Mutating a minibinder against a Nocardioides DUF4439 protein

The target was a DUF4439 domain-containing protein from Nocardioides.

Target sequence: MSGADLASDRLADALQRVLATEHAAVWTFGSLGAATSQSATPELFARVGRAWEEHRDRRDRLHALLLDLGREPVGSEAAYTVPSPIGRPDDVERAAARVERAGTQAWAFLVASTTGGTRRWAAGVLTELAVSAVRFGAEPEPMPGAGDLLPR

Starting binder sequence: MIKGPLIKAVLNLALEVKNGIKEPEEAADILKLLLEQVEIKKKKDGDEALNEVIMGIKIAIEIGEKRDKEKLKKIIKKLKKLV

This is the structural model for those sequences.
């Protein structure tokens, strides 16, 4: 297997990983939108809606990129588990922040696995996910310095 | 905090360099691109909280460019505390 074939396989794998996370994010933000009162919390409702649109747009672009590589894009699952019943705005914010944070590792892997315009776009998405998680009021990681990325 | 996910990305690149998985020059190039995106976001949003992340990325770039293994170990330890 040539080095070009290995690089293409790594890129396709990275694209599939982020596409899978975006499928989950689109479904989850749709559910959060349904659980959010537009009348009681209009600003949260708007933020959830914008996040839904951004995840949808990322999903669609990833799908197109995989088709351009001649790969079959992974499909969504029939359903996803949403964190616990969400009846309070704080619960919606916490769930949204967790979804935004959960995608960051896959997007960082895509940044490392691509080049050119796709790398620039992925770096932008990673940055947006980090900011969005804070804006939704994400809790910090359990301990500063306690990462589960790469023990060694 | 805004720092968490971005710091994790920097830490992951540093660990890949430490473990011989990625060349320091490639990691530095990736960090330069990330720096560009974070600076664009700071300018667009006026978000001063991003200043510390920007400084951390710049330091990591310098460490990679100089191939300074001792500073690489130190920044990994510091980044693990921030994640």
């Amino acid at each position: 297997m040539s080095g070009a074939d290995l690089a293409s396989d790594r890129l396709a794998d990275a694209l599939q990983r982020v596409l899978a996370t975006e499928h989950a994010a689109v479904w989850t933000f749709g559910s959060l939108g349904a659980a959010t009162s537009q009348s009681a919390t209009p600003e949260l409702f708007a933020r959830v809606g914008r996040a839904w649109e951004e995840h949808r747009d990322r999903r669609d672009r990833l799908h197109a990129l995989l088709l351009d590589l001649g790969r079959e894009p992974v499909g969504s699952e029939a359903a996803y588990t949403v964190p616990s019943p969400i009846g309070r705005p704080d619960d919606v914010e916490r769930a949204a922040a967790r979804v935004e944070r959960a995608g960051t590792q896959a997007w960082a892997f895509l940044v490392a696995s691509t080049t050119g315009g796709t790398r620039r776009w992925a770096a932008g998405v990673l940055t947006e996910l980090a900011v969005s998680a804070v804006r939704f009021g994400a809790e910090p990681e359990p301990m500063p310095g306690a990462g589960d990325l790469l023990p060694r | 905090m805004i720092k968490g996910p971005l710091i994790k990305a920097v830490l992951n690149l540093a660990l890949e360099v430490k473990n011989g998985i990625k060349e320091p020059e490639e990691a530095a190039d990736i960090l330069k691109l990330l720096l560009e995106q974070v600076e664009i976001k700071k300018k667009k949003d006026g978000d001063e909280a991003l200043n510390e992340v920007i400084m951390g990325i710049k330091i990591a770039i310098e460490i990679g460019e100089k191939r300074d293994k001792e500073k690489l170990k130190k920044i990994i330890k510091k980044l693990k505390k921030l994640v």

All structures and outcomes described here were predicted by a model, and none was verified by measurement.

The first mutant carried I30Q, in binder helix 2, where the isoleucine rested against target R119. The model judged it far less likely to bind than the starting design and could not place it reliably. The polar amide was probably a poor substitute for a hydrophobic side chain lying along the arginine's carbon stem.

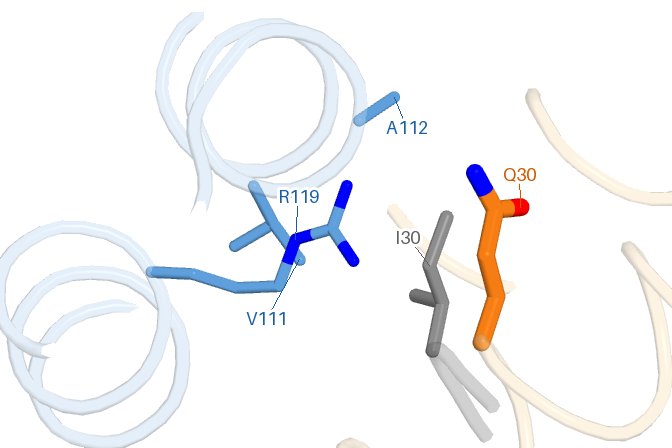
I30Q overlaid on the earlier pose near target V111, A112 and R119, with the old side chain gray, the new one orange and target residues blue. Here and below, any dashes link polar atoms that lie close in one sampled model; the text follows the consensus of the predictions, so the two can differ.

K41Y replaced a helix 2 lysine that touched target T127, E128 and V131, forming a salt bridge with E128 while lying near the like-charged R135. Binding became less likely by the model, and no dependable pose emerged. Losing the salt bridge may have outweighed any relief from repulsion.

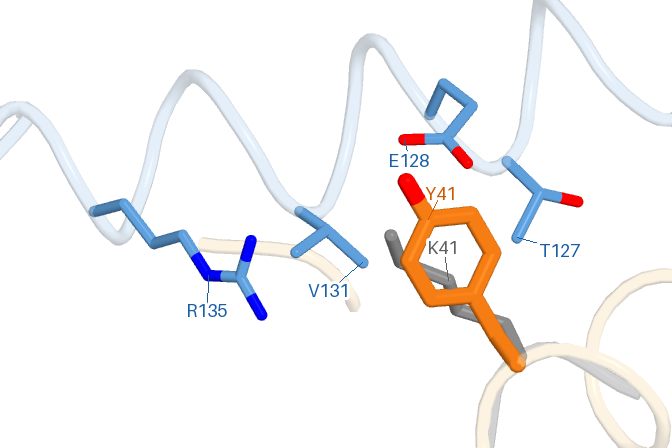
K41Y overlaid on the earlier pose beside target T127, E128, V131 and R135.

I2W changed a residue in the binder's opening loop that contacted target V131 and V134. This mutant was predicted to be less likely to bind. Its placement was uncertain, but tryptophan may have been too bulky here.

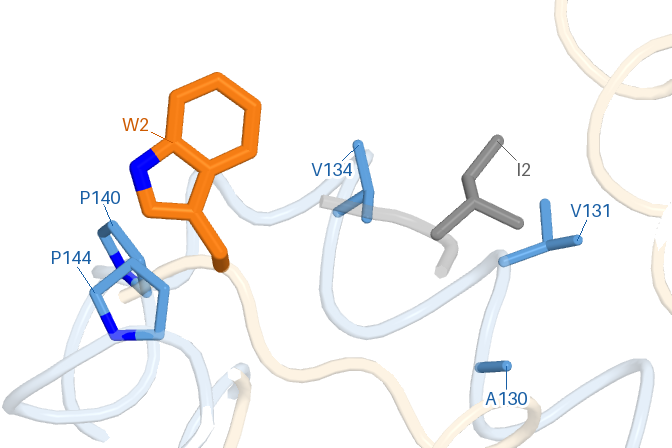
I2W overlaid on the earlier pose near target A130, V131 and V134.

K8A removed a helix 1 lysine with no stable target contact. The model rated binding less likely and settled on no clear pose. The contacts did not explain this.

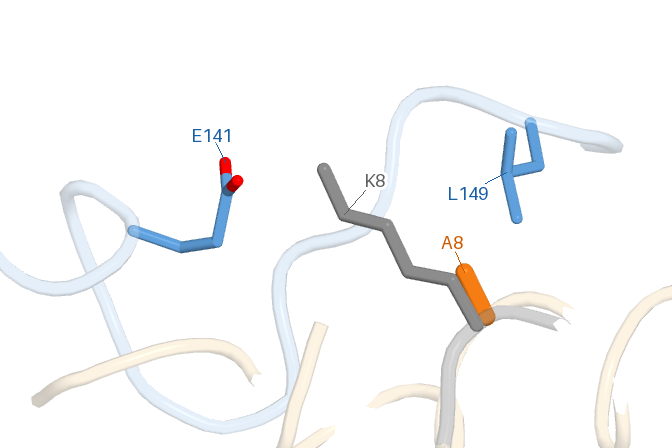
K8A overlaid on the earlier pose, with target E141 and L149.

Q37S shortened a helix 2 residue lying against target A123 and G124. The predicted chance of binding stayed about the same, so the starting design remained the current lead. Serine only grazed A123, G124 and T127, while the binder shifted and its D45 packed against target R135, perhaps offsetting the loss.

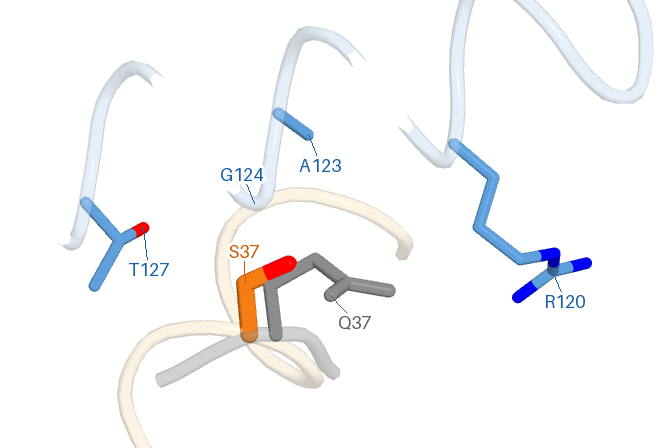
Q37S beside target R120, A123, G124 and T127.

P5M replaced the helix 1 proline that sat against target T104 and A130. By the model, the mutant was far less likely to bind. It had no reliable pose, and the long methionine may not have fitted the proline's space.

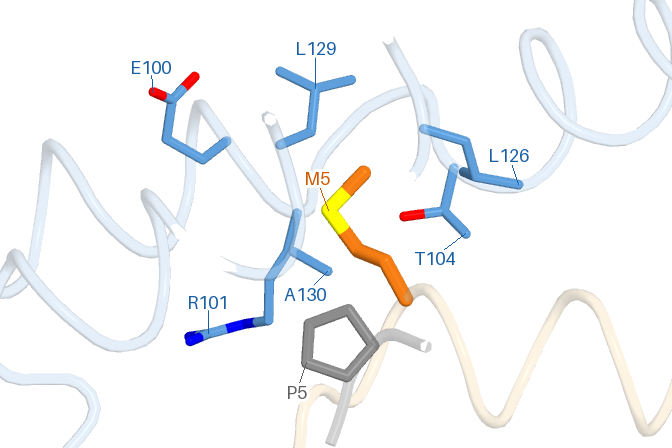
P5M among target residues including T104, L126 and A130.

P5I put a branched side chain at that same contact with target T104 and A130. Predicted binding was less likely than for the current lead, again without a trustworthy pose. Both replacements were hydrophobic, suggesting that proline's compact shape or backbone constraint mattered.

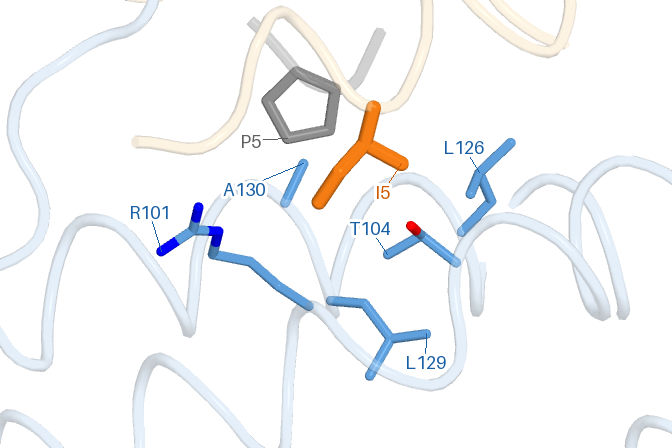
P5I near target R101, T104, L126, L129 and A130.

K3Y changed a lysine in the opening loop that made no lasting target contact. The model found this mutant far more likely to bind, and it became the current lead. The tyrosine lay across target A130, V131 and V134, and binder V38 gained contact with target T127. Covering that hydrophobic patch with a ring probably drove the gain.

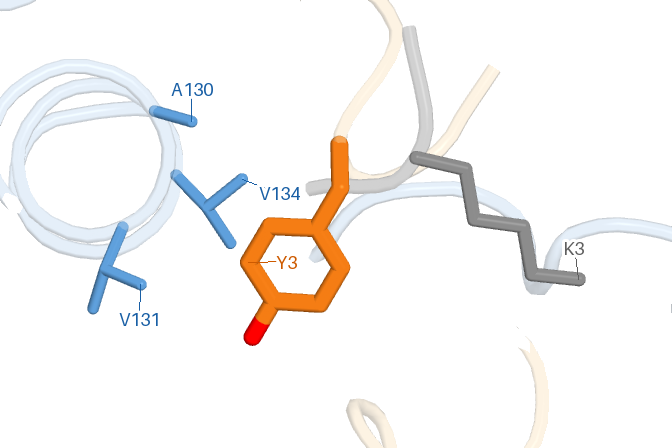
K3Y at target A130, V131 and V134, with the old binder overlaid on the new pose.

E52D, made with Y3 in place, shortened a helix 3 glutamate that touched target A146. The modelled likelihood of binding hardly moved, and the mutation was not kept. Aspartate held no steady contact, so touching A146 appeared dispensable.

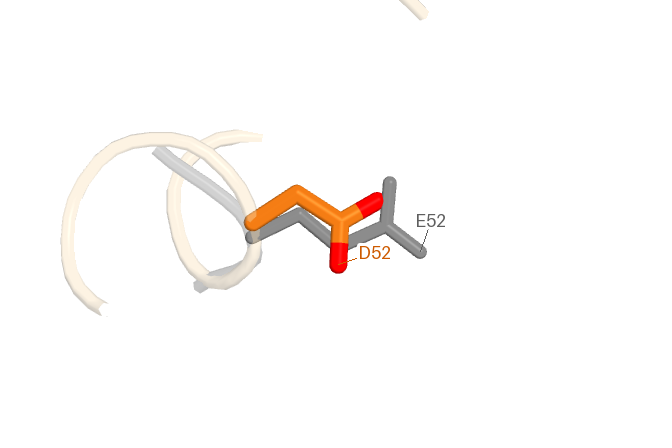
E52D with the old binder overlaid on the new pose and no target residue close enough to draw.

E26P replaced a helix 2 glutamate that formed a salt bridge with target R119. Binding was far less likely in the model. Proline made no stable contact, the pose shifted, and binder Y3 left target A130, although binder K22 also moved away from the like-charged target R10. The lost bridge, proline's constraint on the helix, or both could have been responsible.

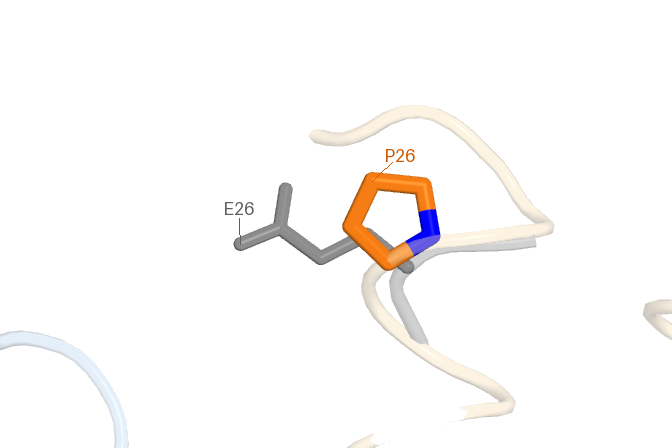
E26P with the old binder overlaid on the new pose and no target residue within drawing range.

E52Y exchanged the glutamate touching target A146 for an aromatic residue. The model considered the mutant less likely to bind. Tyrosine found no consistent partner on the target. Since aspartate had lost the same contact harmlessly, the missing charge or added bulk seemed the likelier cause.

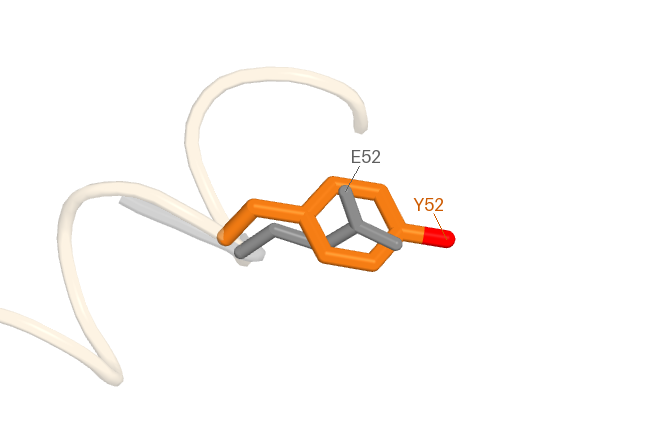
E52Y with the old binder overlaid on the new pose and no target residue near enough to show.

L6T altered a helix 1 leucine nestled against target L126 and A130. The predicted chance of binding fell sharply, and the binder could not be placed with confidence. Threonine was probably too short and polar for this hydrophobic site.

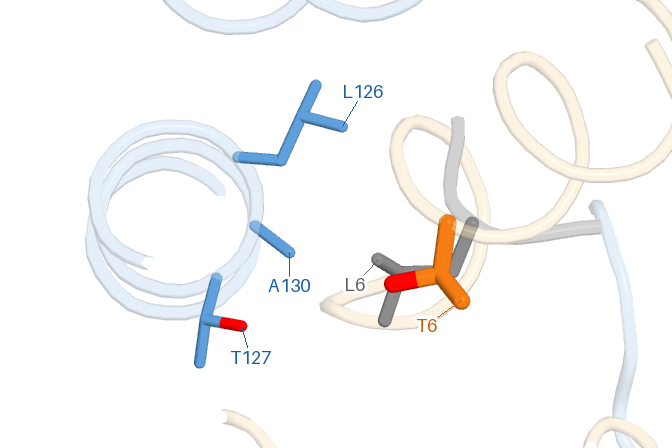
L6T beside target L126, T127 and A130.

G56Y added a side chain in helix 3, where glycine only brushed target L149. This mutant was far more likely to bind by the model and became the current lead, carrying K3Y and G56Y. The new tyrosine had no steady target contact, but the pose shifted: binder I2 gained contact with target V134, and binder P5 lost target A130. The contacts did not account for so large a gain, which may have come indirectly through the binder's own packing.

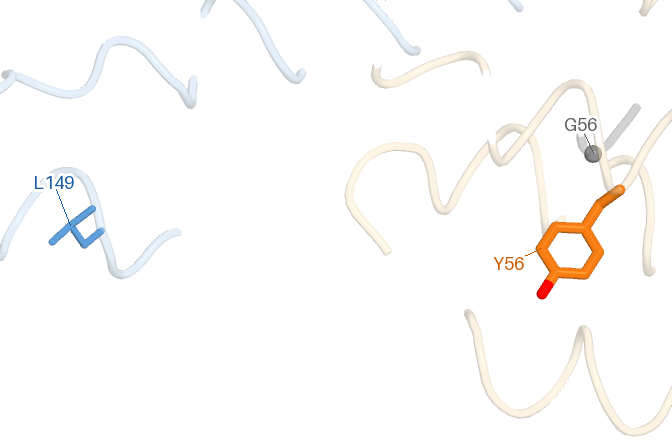
G56Y with target L149.

E52Y was then made in this new background, where the glutamate had no stable target contact. Once more, the model made binding less likely. Tyrosine did not engage the target either, suggesting again that charge or size mattered more than direct contact.

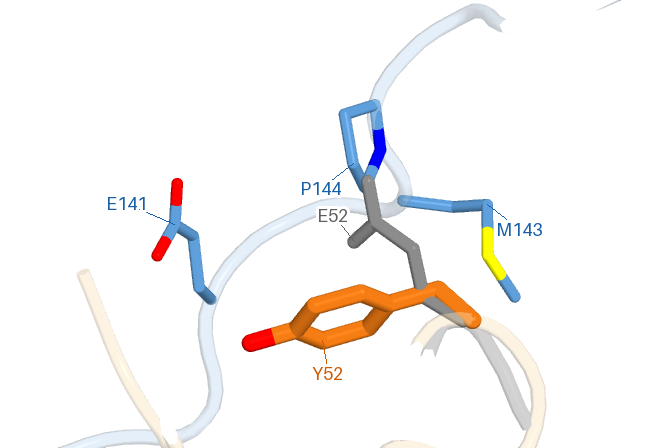
E52Y near target E141, M143 and P144, with the old binder overlaid on the new pose.

L33D put an acid in helix 2, where leucine leaned on target R119. Predicted to be more likely to bind, the mutant became the current lead. Aspartate packed against R119 and R120 and formed a salt bridge with R119, which binder E26 gave up. Binder K22 also reached target A112, and binder I30 reached V111 and A112. A negative charge probably suited the neighboring arginines and may have helped the helix seat more closely.

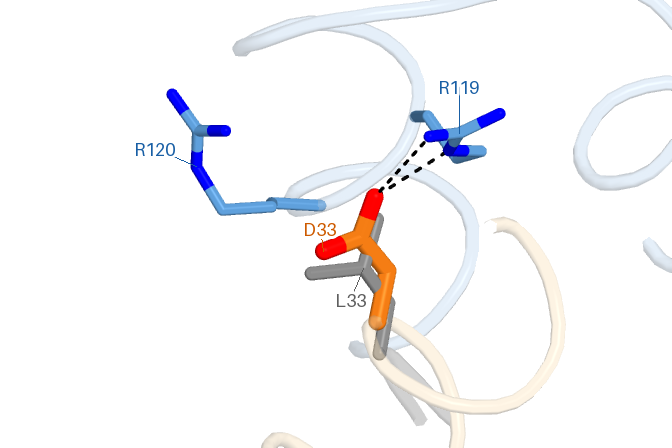
L33D beside target R119 and R120.

Y3F removed the hydroxyl from the binder ring covering target A130, V131 and V134. The model saw binding as about equally likely, and Y3 stayed. Phenylalanine covered the same residues, while binder P5 regained target A130 and binder D47 lost its salt bridge with target R135. The ring therefore seemed to be the useful part of the tyrosine.

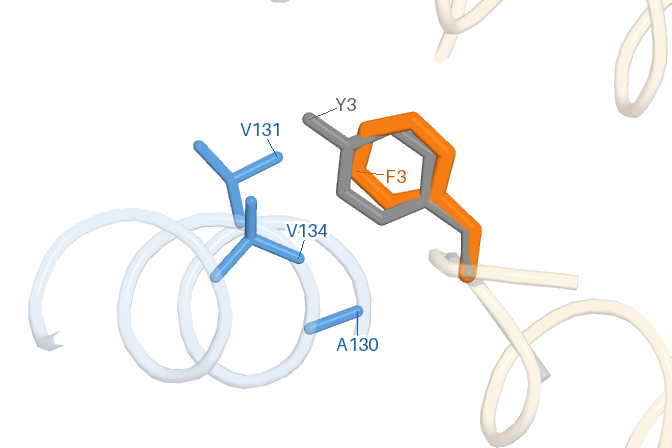
Y3F against target A130, V131 and V134.

I30W enlarged the binder residue now touching target V111, A112 and R119. By the model, binding became far less likely. Tryptophan kept V111 and A112 and hydrogen-bonded to the V111 backbone, but lost R119. Binder E16 also lost its salt bridge with target R10, and binder K22 its packing against A112. The large ring apparently disturbed more than its hydrogen bond repaid.

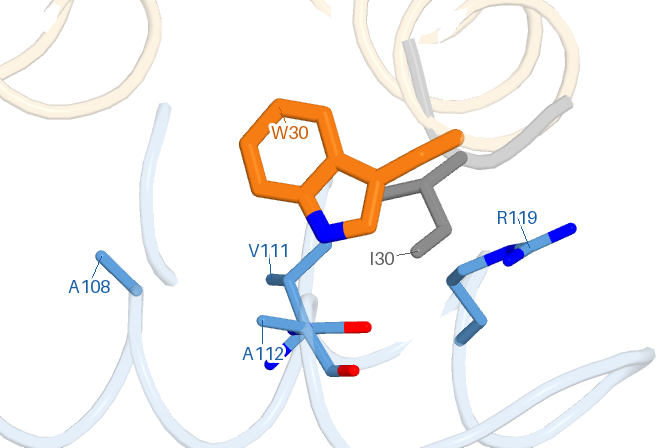
I30W among target A108, V111, A112 and R119.

Q37E placed a charge where the binder's glutamine lay against target R120, A123 and G124. The predicted likelihood of binding was essentially unchanged, and Q37 was retained. Glutamate kept those contacts and added a salt bridge with R120, but binder D47 lost its bridge with target R135, possibly cancelling the benefit.

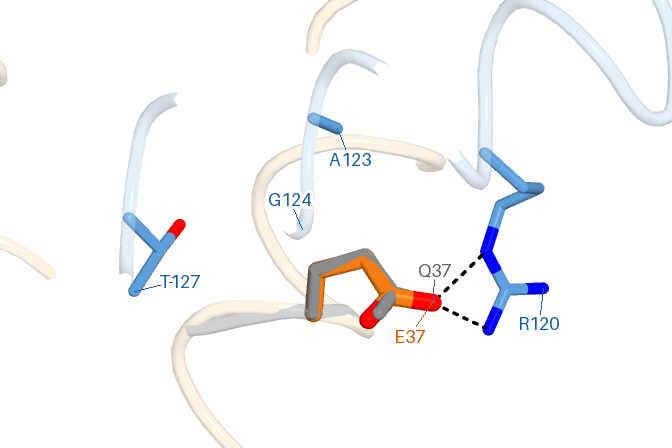
Q37E beside target R120, A123, G124 and T127.

The best design overall carried K3Y, L33D and G56Y. The model placed it confidently and judged it far more likely to bind than the starting design.

Final binder sequence: MIYGPLIKAVLNLALEVKNGIKEPEEAADILKDLLEQVEIKKKKDGDEALNEVIMYIKIAIEIGEKRDKEKLKKIIKKLKKLV

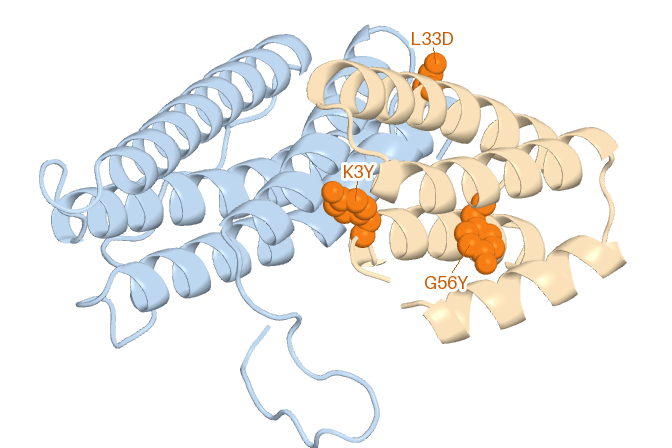
The whole final complex, with the target pale blue, the binder pale orange and side chains that differ from the start as orange spheres.

Taken together, the predictions favored a binder that covered the target's hydrophobic surface at L126, A130, V131 and V134 with well-fitted side chains. That meant an aromatic ring at binder position 3, either tyrosine or phenylalanine, with isoleucine at 2, leucine at 6, and proline at 5 against target T104. Along helix 2, they favored a medium-sized hydrophobic residue at 30, aspartate at 33 facing target R119 and R120, and lysine at 41 paired with target E128. Position 37 accepted glutamine, serine or glutamate. Salt bridges from binder E16 to target R10, and from binder D45 and D47 to target R135, also featured in the modelled interface, though those residues were never mutated. In helix 3, the model preferred tyrosine at 56 and an acid at 52, although neither held a steady target contact in the final design.

The predictions argued against the polar replacements tried at 6 and 30, tryptophan at 2 or 30, larger hydrophobic residues at 5, and tyrosine at 41 or 52. They also disfavored proline at 26 and, for reasons the contacts did not reveal, alanine at 8. A new hydrogen bond or salt bridge was not enough by itself to make predicted binding more likely, so each was best judged alongside what changed across the rest of the interface.